# Substitutions in a minibinder against an archaeal AsnC family protein

The target is an AsnC family protein from Archaea.

Target sequence: MVYAYVLITVSIGKIKEVIEAVKKIDGVIEADVITGPYDAIAKIKANDLGELTKTVIQQIHYIEGVIDTTTAIVISV

Starting binder sequence: SPSSRRLRIAILVEKEELSKEEIADIVAKAPFKIVYGGKSHDIKMEFPEDIDEDEIWDKVIAYLEKEKEKASPEEREAIQKAIDFLRKQ

Nothing here is measured in the laboratory: all structures and binding outcomes are computational predictions.

## Variant 1

Does A10V+V27I improve recognition of the target?

Result: No, predicted recognition worsens, and the starting binder remains the working design. Binder Ala10 pairs its backbone with target Thr71 and Ile73 and rests against Ala72, while binder Val27 meets target Leu7 and Thr70. The variant has no reliable modelled pose. Both side chains grow, so crowding at either site is plausible.

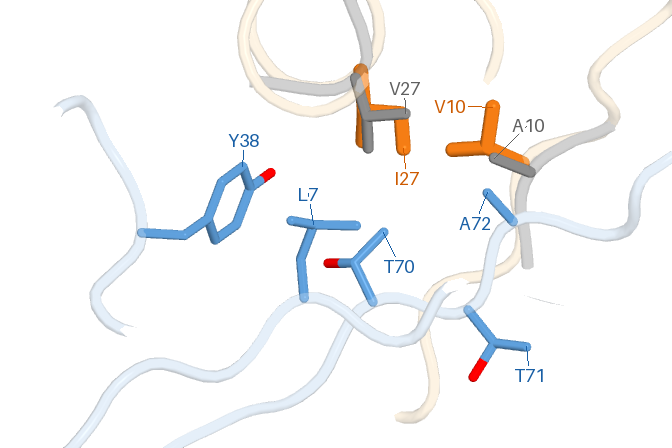
A10V+V27I, with old side chains gray, new ones orange, and target residues, including Leu7, Thr70 and Ala72, blue. Dashes in these pictures mark polar contacts in a single prediction; the text goes by what most predictions agree on, which may be fewer bonds.

## Variant 2

Where does K20P+E49D+L86F land relative to the working design?

Result: On par in predicted binding, so it is not kept. Binder Pro20 gives up lysine's salt bridges to target Glu30 and Asp32, while binder Asp49 retains a hydrogen bond to target His61. Binder Phe86 extends leucine's contact with target Leu49 to Ile73 and Ile75. The added hydrophobic packing may offset the lost charge pairing, or neither may matter much.

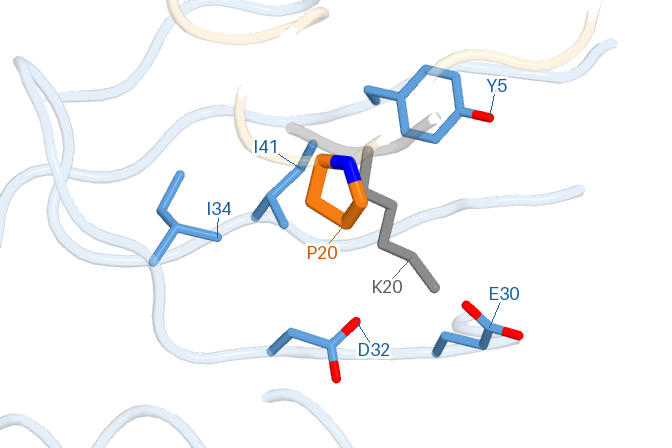
K20P beside target Glu30, Asp32 and Ile41.

## Variant 3

Would I11M+F85K outcompete the working design for the target?

Result: No, it is predicted to lose. Binder Ile11 lies against target Ile73 and Ile75, and binder Phe85 also covers Ile75. The variant cannot be placed with confidence. Lysine's charge probably suits this hydrophobic patch poorly, and flexible methionine may fit less well than isoleucine, but their effects are not separated.

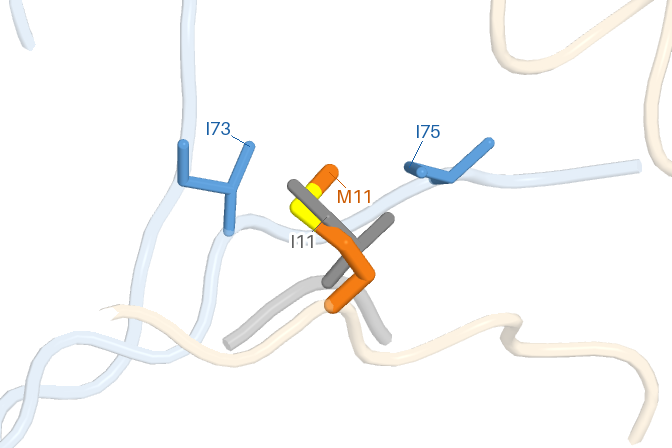
I11M beside target Ile73 and Ile75.

## Variant 4

Should I11W be considered a downgrade from the working design?

Result: Yes, a predicted downgrade, this time attributable to a single substitution. No dependable pose emerges. Binder Ile11 has a compact, branched side chain that favors a strand, and tryptophan may be too bulky for its place beside target Ile73 and Ile75.

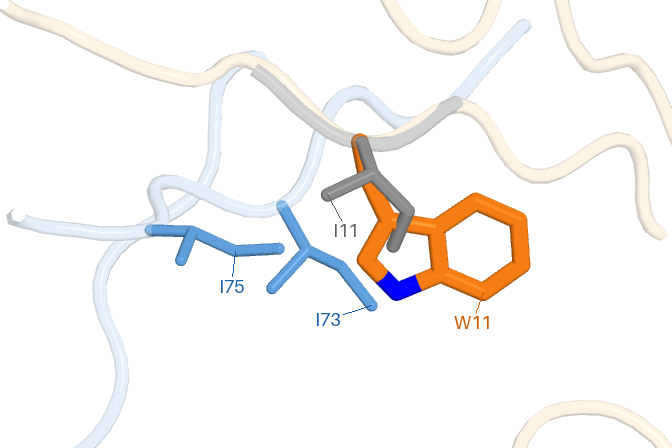
I11W with target Ile73 and Ile75.

## Variant 5

Is the binder worse than the working design after P2L+V27E?

Result: Yes, it is expected to bind worse. Binder Pro2 touches target Tyr62 from a loop, and binder Val27, on the first helix, sits against target Leu7 and Thr70. The new contacts are uncertain. Burying glutamate's charge beside a leucine is a plausible cost, though P2L may contribute.

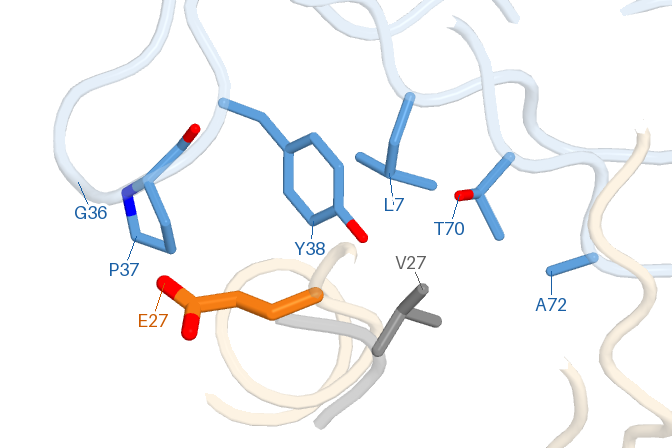
V27E, laid onto the earlier design's pose, near target Leu7, Tyr38 and Thr70.

## Variant 6

What binding outcome is expected for A10W+K20N relative to the working design?

Result: Binding is predicted to be greatly impaired, and no trustworthy pose is found. Tryptophan at binder position 10 probably lacks room beside target Ala72 and could pry the paired strands apart. Binder Asn20 also lacks the charge that lysine offers target Glu30 and Asp32, but variant 2 tolerates that loss, which points suspicion toward the tryptophan.

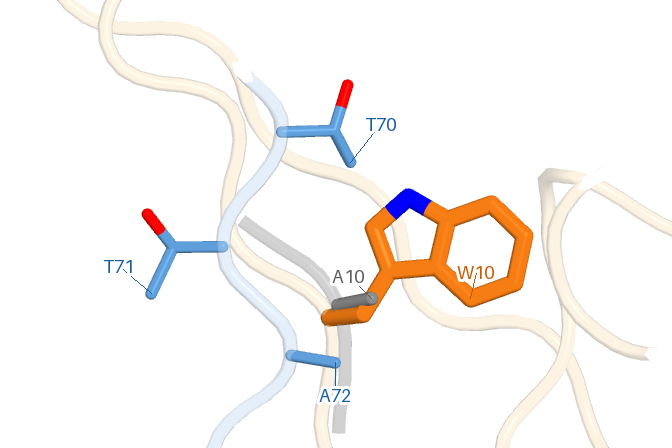
A10W beside target Thr70, Thr71 and Ala72.

## Variant 7

Does P2S+K81L confer better recognition of the target?

Result: No, predicted recognition is essentially unaffected, and the working design stays. Binder Ser2 lets go of target Tyr62, suggesting that proline's contact is dispensable. Binder Leu81 touches target Val77 as lysine does, perhaps because either side chain supplies enough hydrocarbon surface.

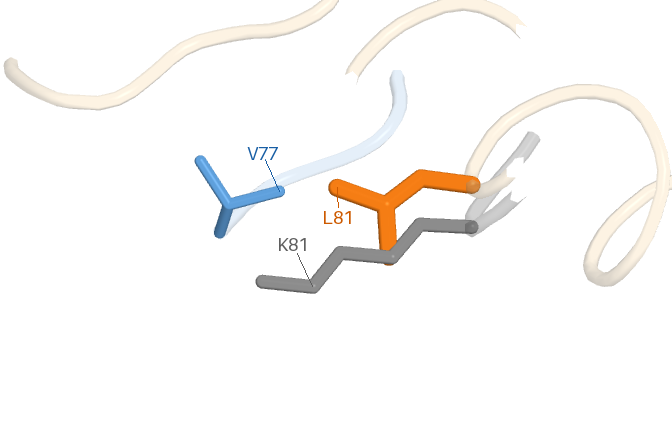
K81L beside target Val77.

## Variant 8

Where does V27K+I56V+F85L land relative to the working design?

Result: Far below it in predicted binding, with no reliable pose. Beforehand, binder Val27 meets target Leu7 and Thr70, binder Ile56 grazes target Thr53, and binder Phe85 covers target Ile75. Together with variant 5, this suggests that position 27 dislikes either charge, although neither variant isolates it and the smaller Leu85 may also lose packing.

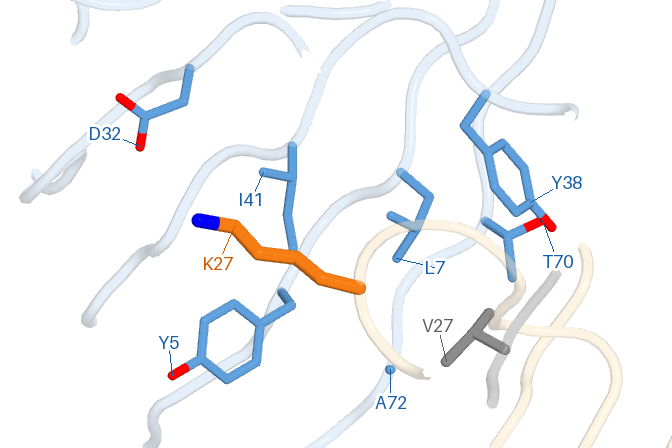
V27K, laid onto the earlier design's pose, near target Leu7, Tyr38 and Thr70.

## Variant 9

Would E14M+L86F outcompete the working design for the target?

Result: Yes, it is predicted to, and it becomes the working design. Binder Met14 keeps glutamate's backbone hydrogen bonds to target Ile75 and Val77 while offering target Val74 a nonpolar neighbor. On the binder's third helix, Phe86 reaches target Ile73 as well as Leu49, and binder Phe85 gains target Val2 and Ile73. Better hydrophobic coverage may outweigh the hydrogen bonds that binder Arg5 loses, but neither substitution can take sole credit.

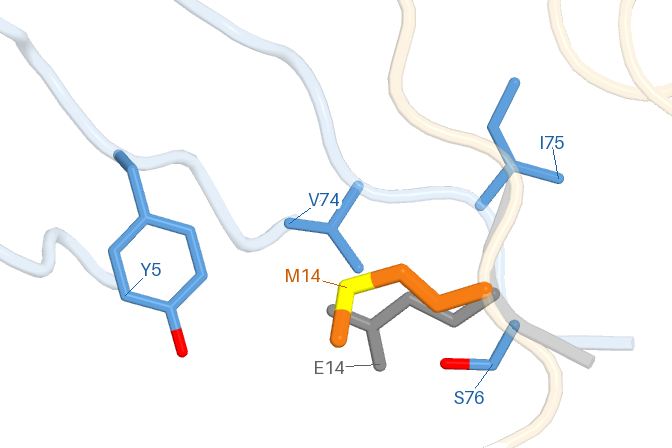
E14M near target Tyr5, Val74, Ile75 and Ser76.

## Variant 10

Does V35Y+F86V count as a downgrade from the working design?

Result: Yes, it is a computed downgrade. Binder position 35 makes no lasting target contact with either side chain. Binder Val86 only brushes target Leu49 and lacks phenylalanine's contact with Ile73, which binder Phe85 also loses. Valine is probably too short to span this patch, although an indirect effect of V35Y remains possible.

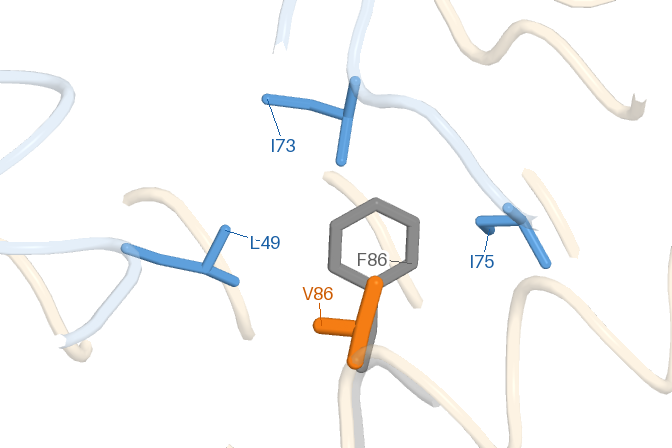
F86V beside target Leu49, Ile73 and Ile75.

## Variant 11

Does K20F+I23V+V35L make a worse binder than the working design?

Result: No, modelled binding is about the same, and the variant is not adopted. Binder Phe20 trades lysine's salt bridge to target Asp32 for broad packing that includes target Tyr5, Ile41 and Lys43. Binder Val23 preserves contact with target Tyr5 and Ile41, and binder Leu35 stays off the interface. Aromatic packing may roughly replace charge pairing here.

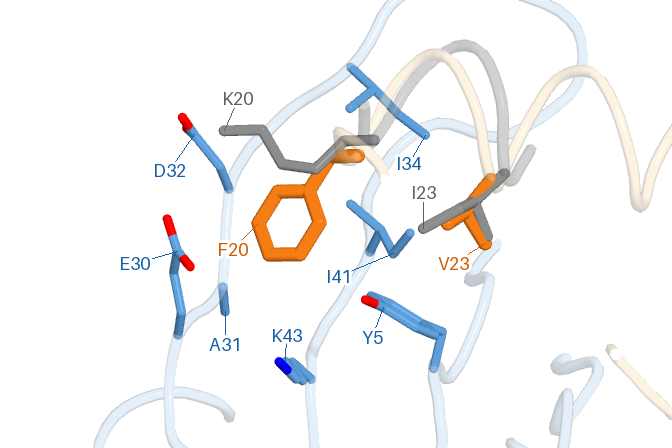
K20F+I23V near target Tyr5, Glu30, Asp32, Ile41 and Lys43.

## Variant 12

What is the expected binding outcome of F32E+D42S+Y63H against the working design?

Result: Binding is predicted to improve, and all three substitutions are carried forward. These binder positions lie in a loop, the second strand and the second helix, respectively, and none holds a target contact before or after. The contacts do not explain the gain; an effect on the binder's own fold is possible.

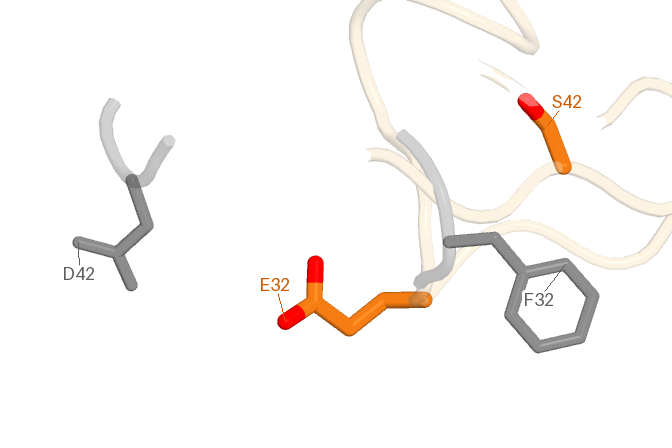
F32E+D42S, with the old binder laid onto the new pose and no target residue close enough to draw.

## Variant 13

Does E53N improve recognition of the target?

Result: No, computed recognition worsens. Binder Glu53, on the second helix, only skims target Gly50, Thr53 and Lys54, whereas asparagine settles against Thr53 and Lys54. Closer contact thus brings no predicted benefit. Glutamate's length and negative charge may together suit the surroundings of target Lys54, though the contacts do not establish this.

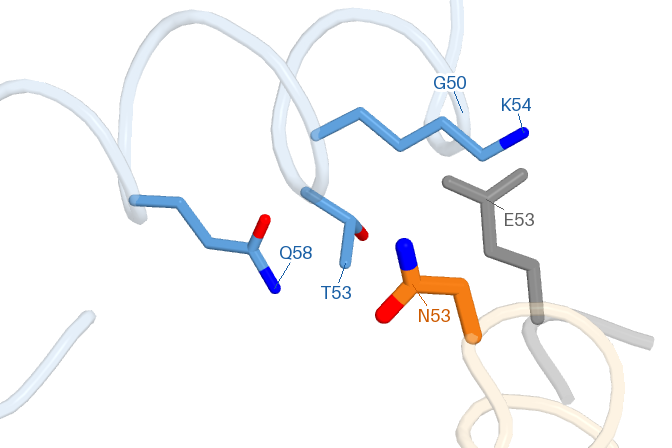
E53N near target Gly50, Thr53, Lys54 and Gln58.

## Variant 14

Where does E53H+A82S stand relative to the working design?

Result: Below it in predicted binding. Binder His53 replaces glutamate's light contacts with packing against target Thr53 and Ile57, while binder position 82 only grazes target Ile75 as alanine or serine. The outcome fits a preference for Glu53, but the more polar Ser82 could share responsibility.

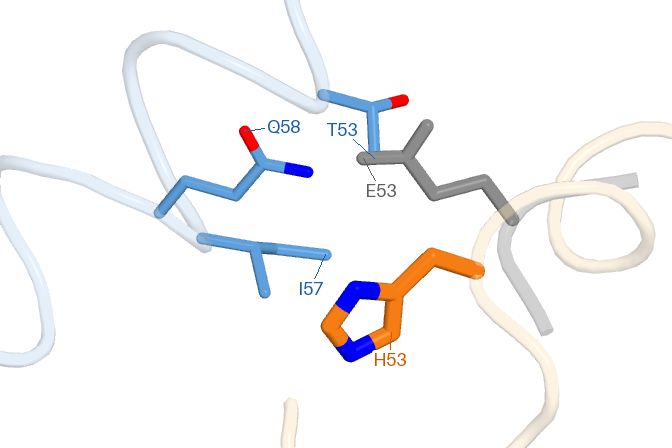
E53H, with the old binder laid onto the new pose, near target Thr53, Ile57 and Gln58.

## Variant 15

Would Y36D outcompete the working design for the target?

Result: Yes, the prediction is that it would, and Y36D joins the working design. At this stage neither tyrosine nor aspartate at this binder loop position holds a contact with the target. Elsewhere, binder Leu12, Lys20 and Glu53 gain packing against target Val74, Tyr5 and Thr53, respectively, while binder Val13 and Met14 lose contacts with target Val77. The benefit appears indirect, and its cause is unclear.

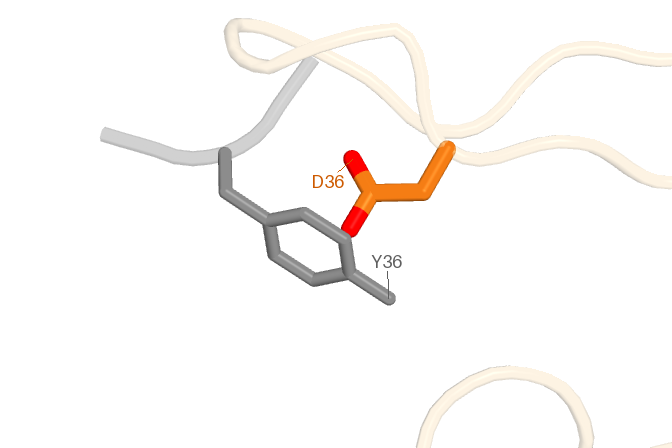
Y36D, with the old binder laid onto the new pose and no target residue near enough to show.

## Variant 16

Should L12R+E53D be considered a downgrade from the working design?

Result: Yes, a large predicted downgrade. Binder Leu12 forms backbone hydrogen bonds with target Ile73 and Ile75 and leans on Val74, whereas arginine hardly engages that strand. Binder Asp53 retains glutamate's contact with target Thr53 and hydrogen bond to Gln58. Disrupted strand pairing is therefore the likelier cause, though it is not isolated.

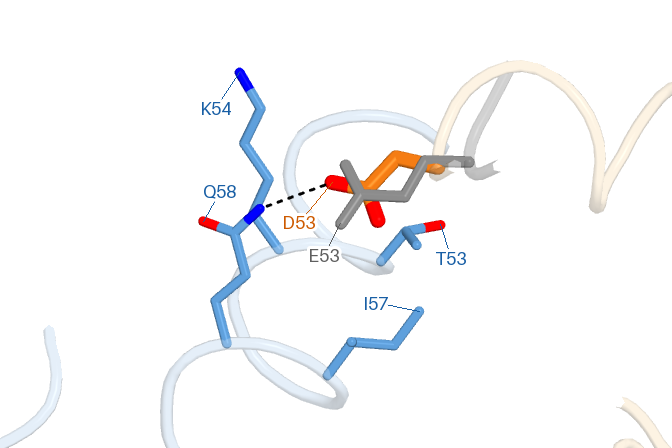
E53D near target Thr53, Lys54, Ile57 and Gln58.

## Variant 17

Is the binder worse than the working design after I11T+E49Y+F85G?

Result: Yes, it is predicted to bind far worse. Binder Gly85 loses phenylalanine's packing against target Ile73 and Ile75, and glycine may also loosen the helix. Before and after, binder position 11 only brushes those isoleucines, and binder position 49 only brushes target His61. Losing the ring is the most visible explanation, but variant 4 shows that position 11 is sensitive too.

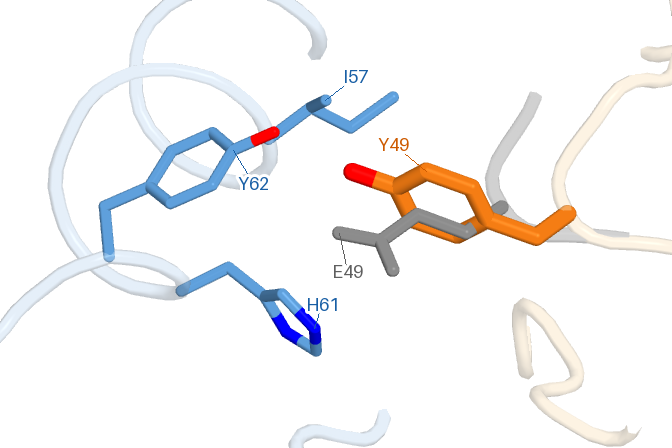
E49Y near target Ile57, His61 and Tyr62.

## Variant 18

What binding outcome is expected for S3A relative to the working design?

Result: Predicted binding is comparable, and the substitution is not kept. Binder position 3 lies in the opening loop and has no persistent target contact as serine or alanine, so removing its hydroxyl probably matters little.

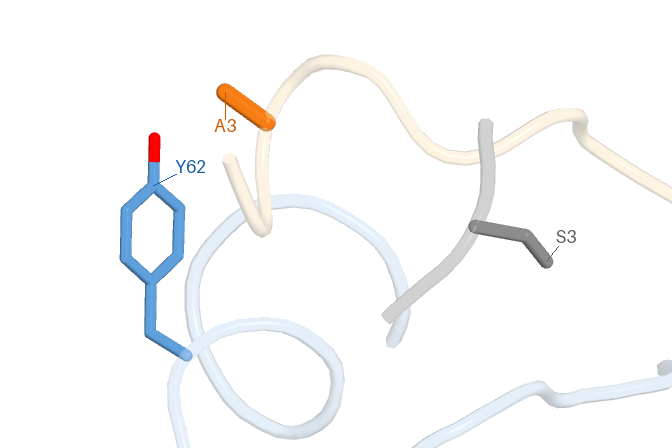
S3A, with the old binder laid onto the new pose, shown with target Tyr62.

## Variant 19

Does D25E confer better recognition of the target?

Result: No, modelled recognition is about unchanged, and the working design stays. On the binder's first helix, the longer Glu25 reaches target Pro37, where aspartate has no lasting contact. Binder Leu12 meanwhile loses its packing against target Val74, so the small changes may cancel.

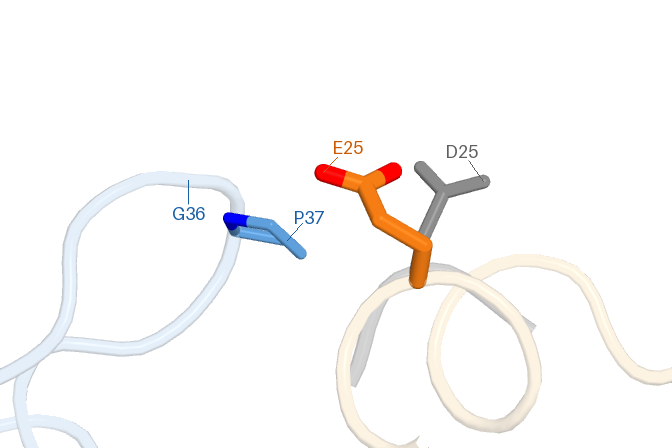
D25E beside target Gly36 and Pro37.

## The final design and what the target favors

The best design is variant 15, which carries E14M+F32E+Y36D+D42S+Y63H+L86F. It is predicted to bind far better than the starting binder, and its interface is modelled with confidence.

Final sequence: SPSSRRLRIAILVMKEELSKEEIADIVAKAPEKIVDGGKSHSIKMEFPEDIDEDEIWDKVIAHLEKEKEKASPEEREAIQKAIDFFRKQ

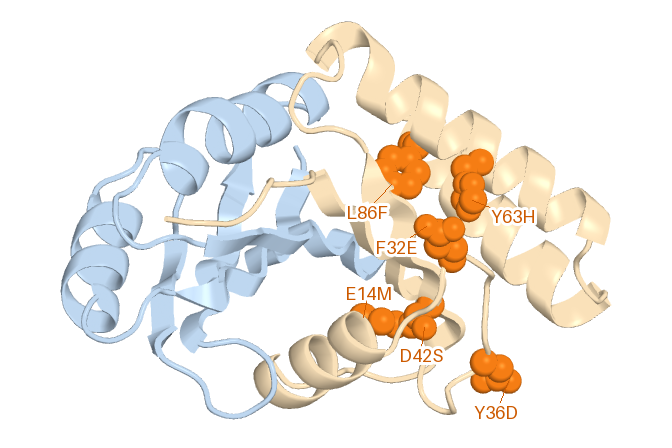
The whole final complex, with the target pale blue, the binder pale orange, and side chains that differ from the start as orange spheres.

The predictions favor a binder strand paired with the target's backbone from Thr71 to Ile75, through binder Arg8, Ala10, Leu12 and Met14. Position 10 appears to need a small side chain, position 11 does best as isoleucine among those tried, and nonpolar residues at 12 and 14 suit target Val74. Binder Arg8 also pairs with target Asp68, and binder Arg5 bonds to the target's backbone, though neither arginine is varied.

Beside that strand, the predictions favor large hydrophobic side chains, binder Phe85, Phe86 and the untested Trp57, over target Leu49, Ile73 and Ile75. They also favor a compact, uncharged Val27 on the binder against target Leu7, and glutamate at binder position 53. Binder position 20 seems more permissive, despite its salt bridges. Substitutions away from the interface can help as well, for reasons the contacts do not reveal.

The predictions argue against bulk at binder positions 10 and 11, charge at 12, 27 or 85, smaller side chains at 85 or 86, and replacing Glu53. Of these warnings, only those against I11W and E53N rest on single substitutions; the others are inferred from combinations.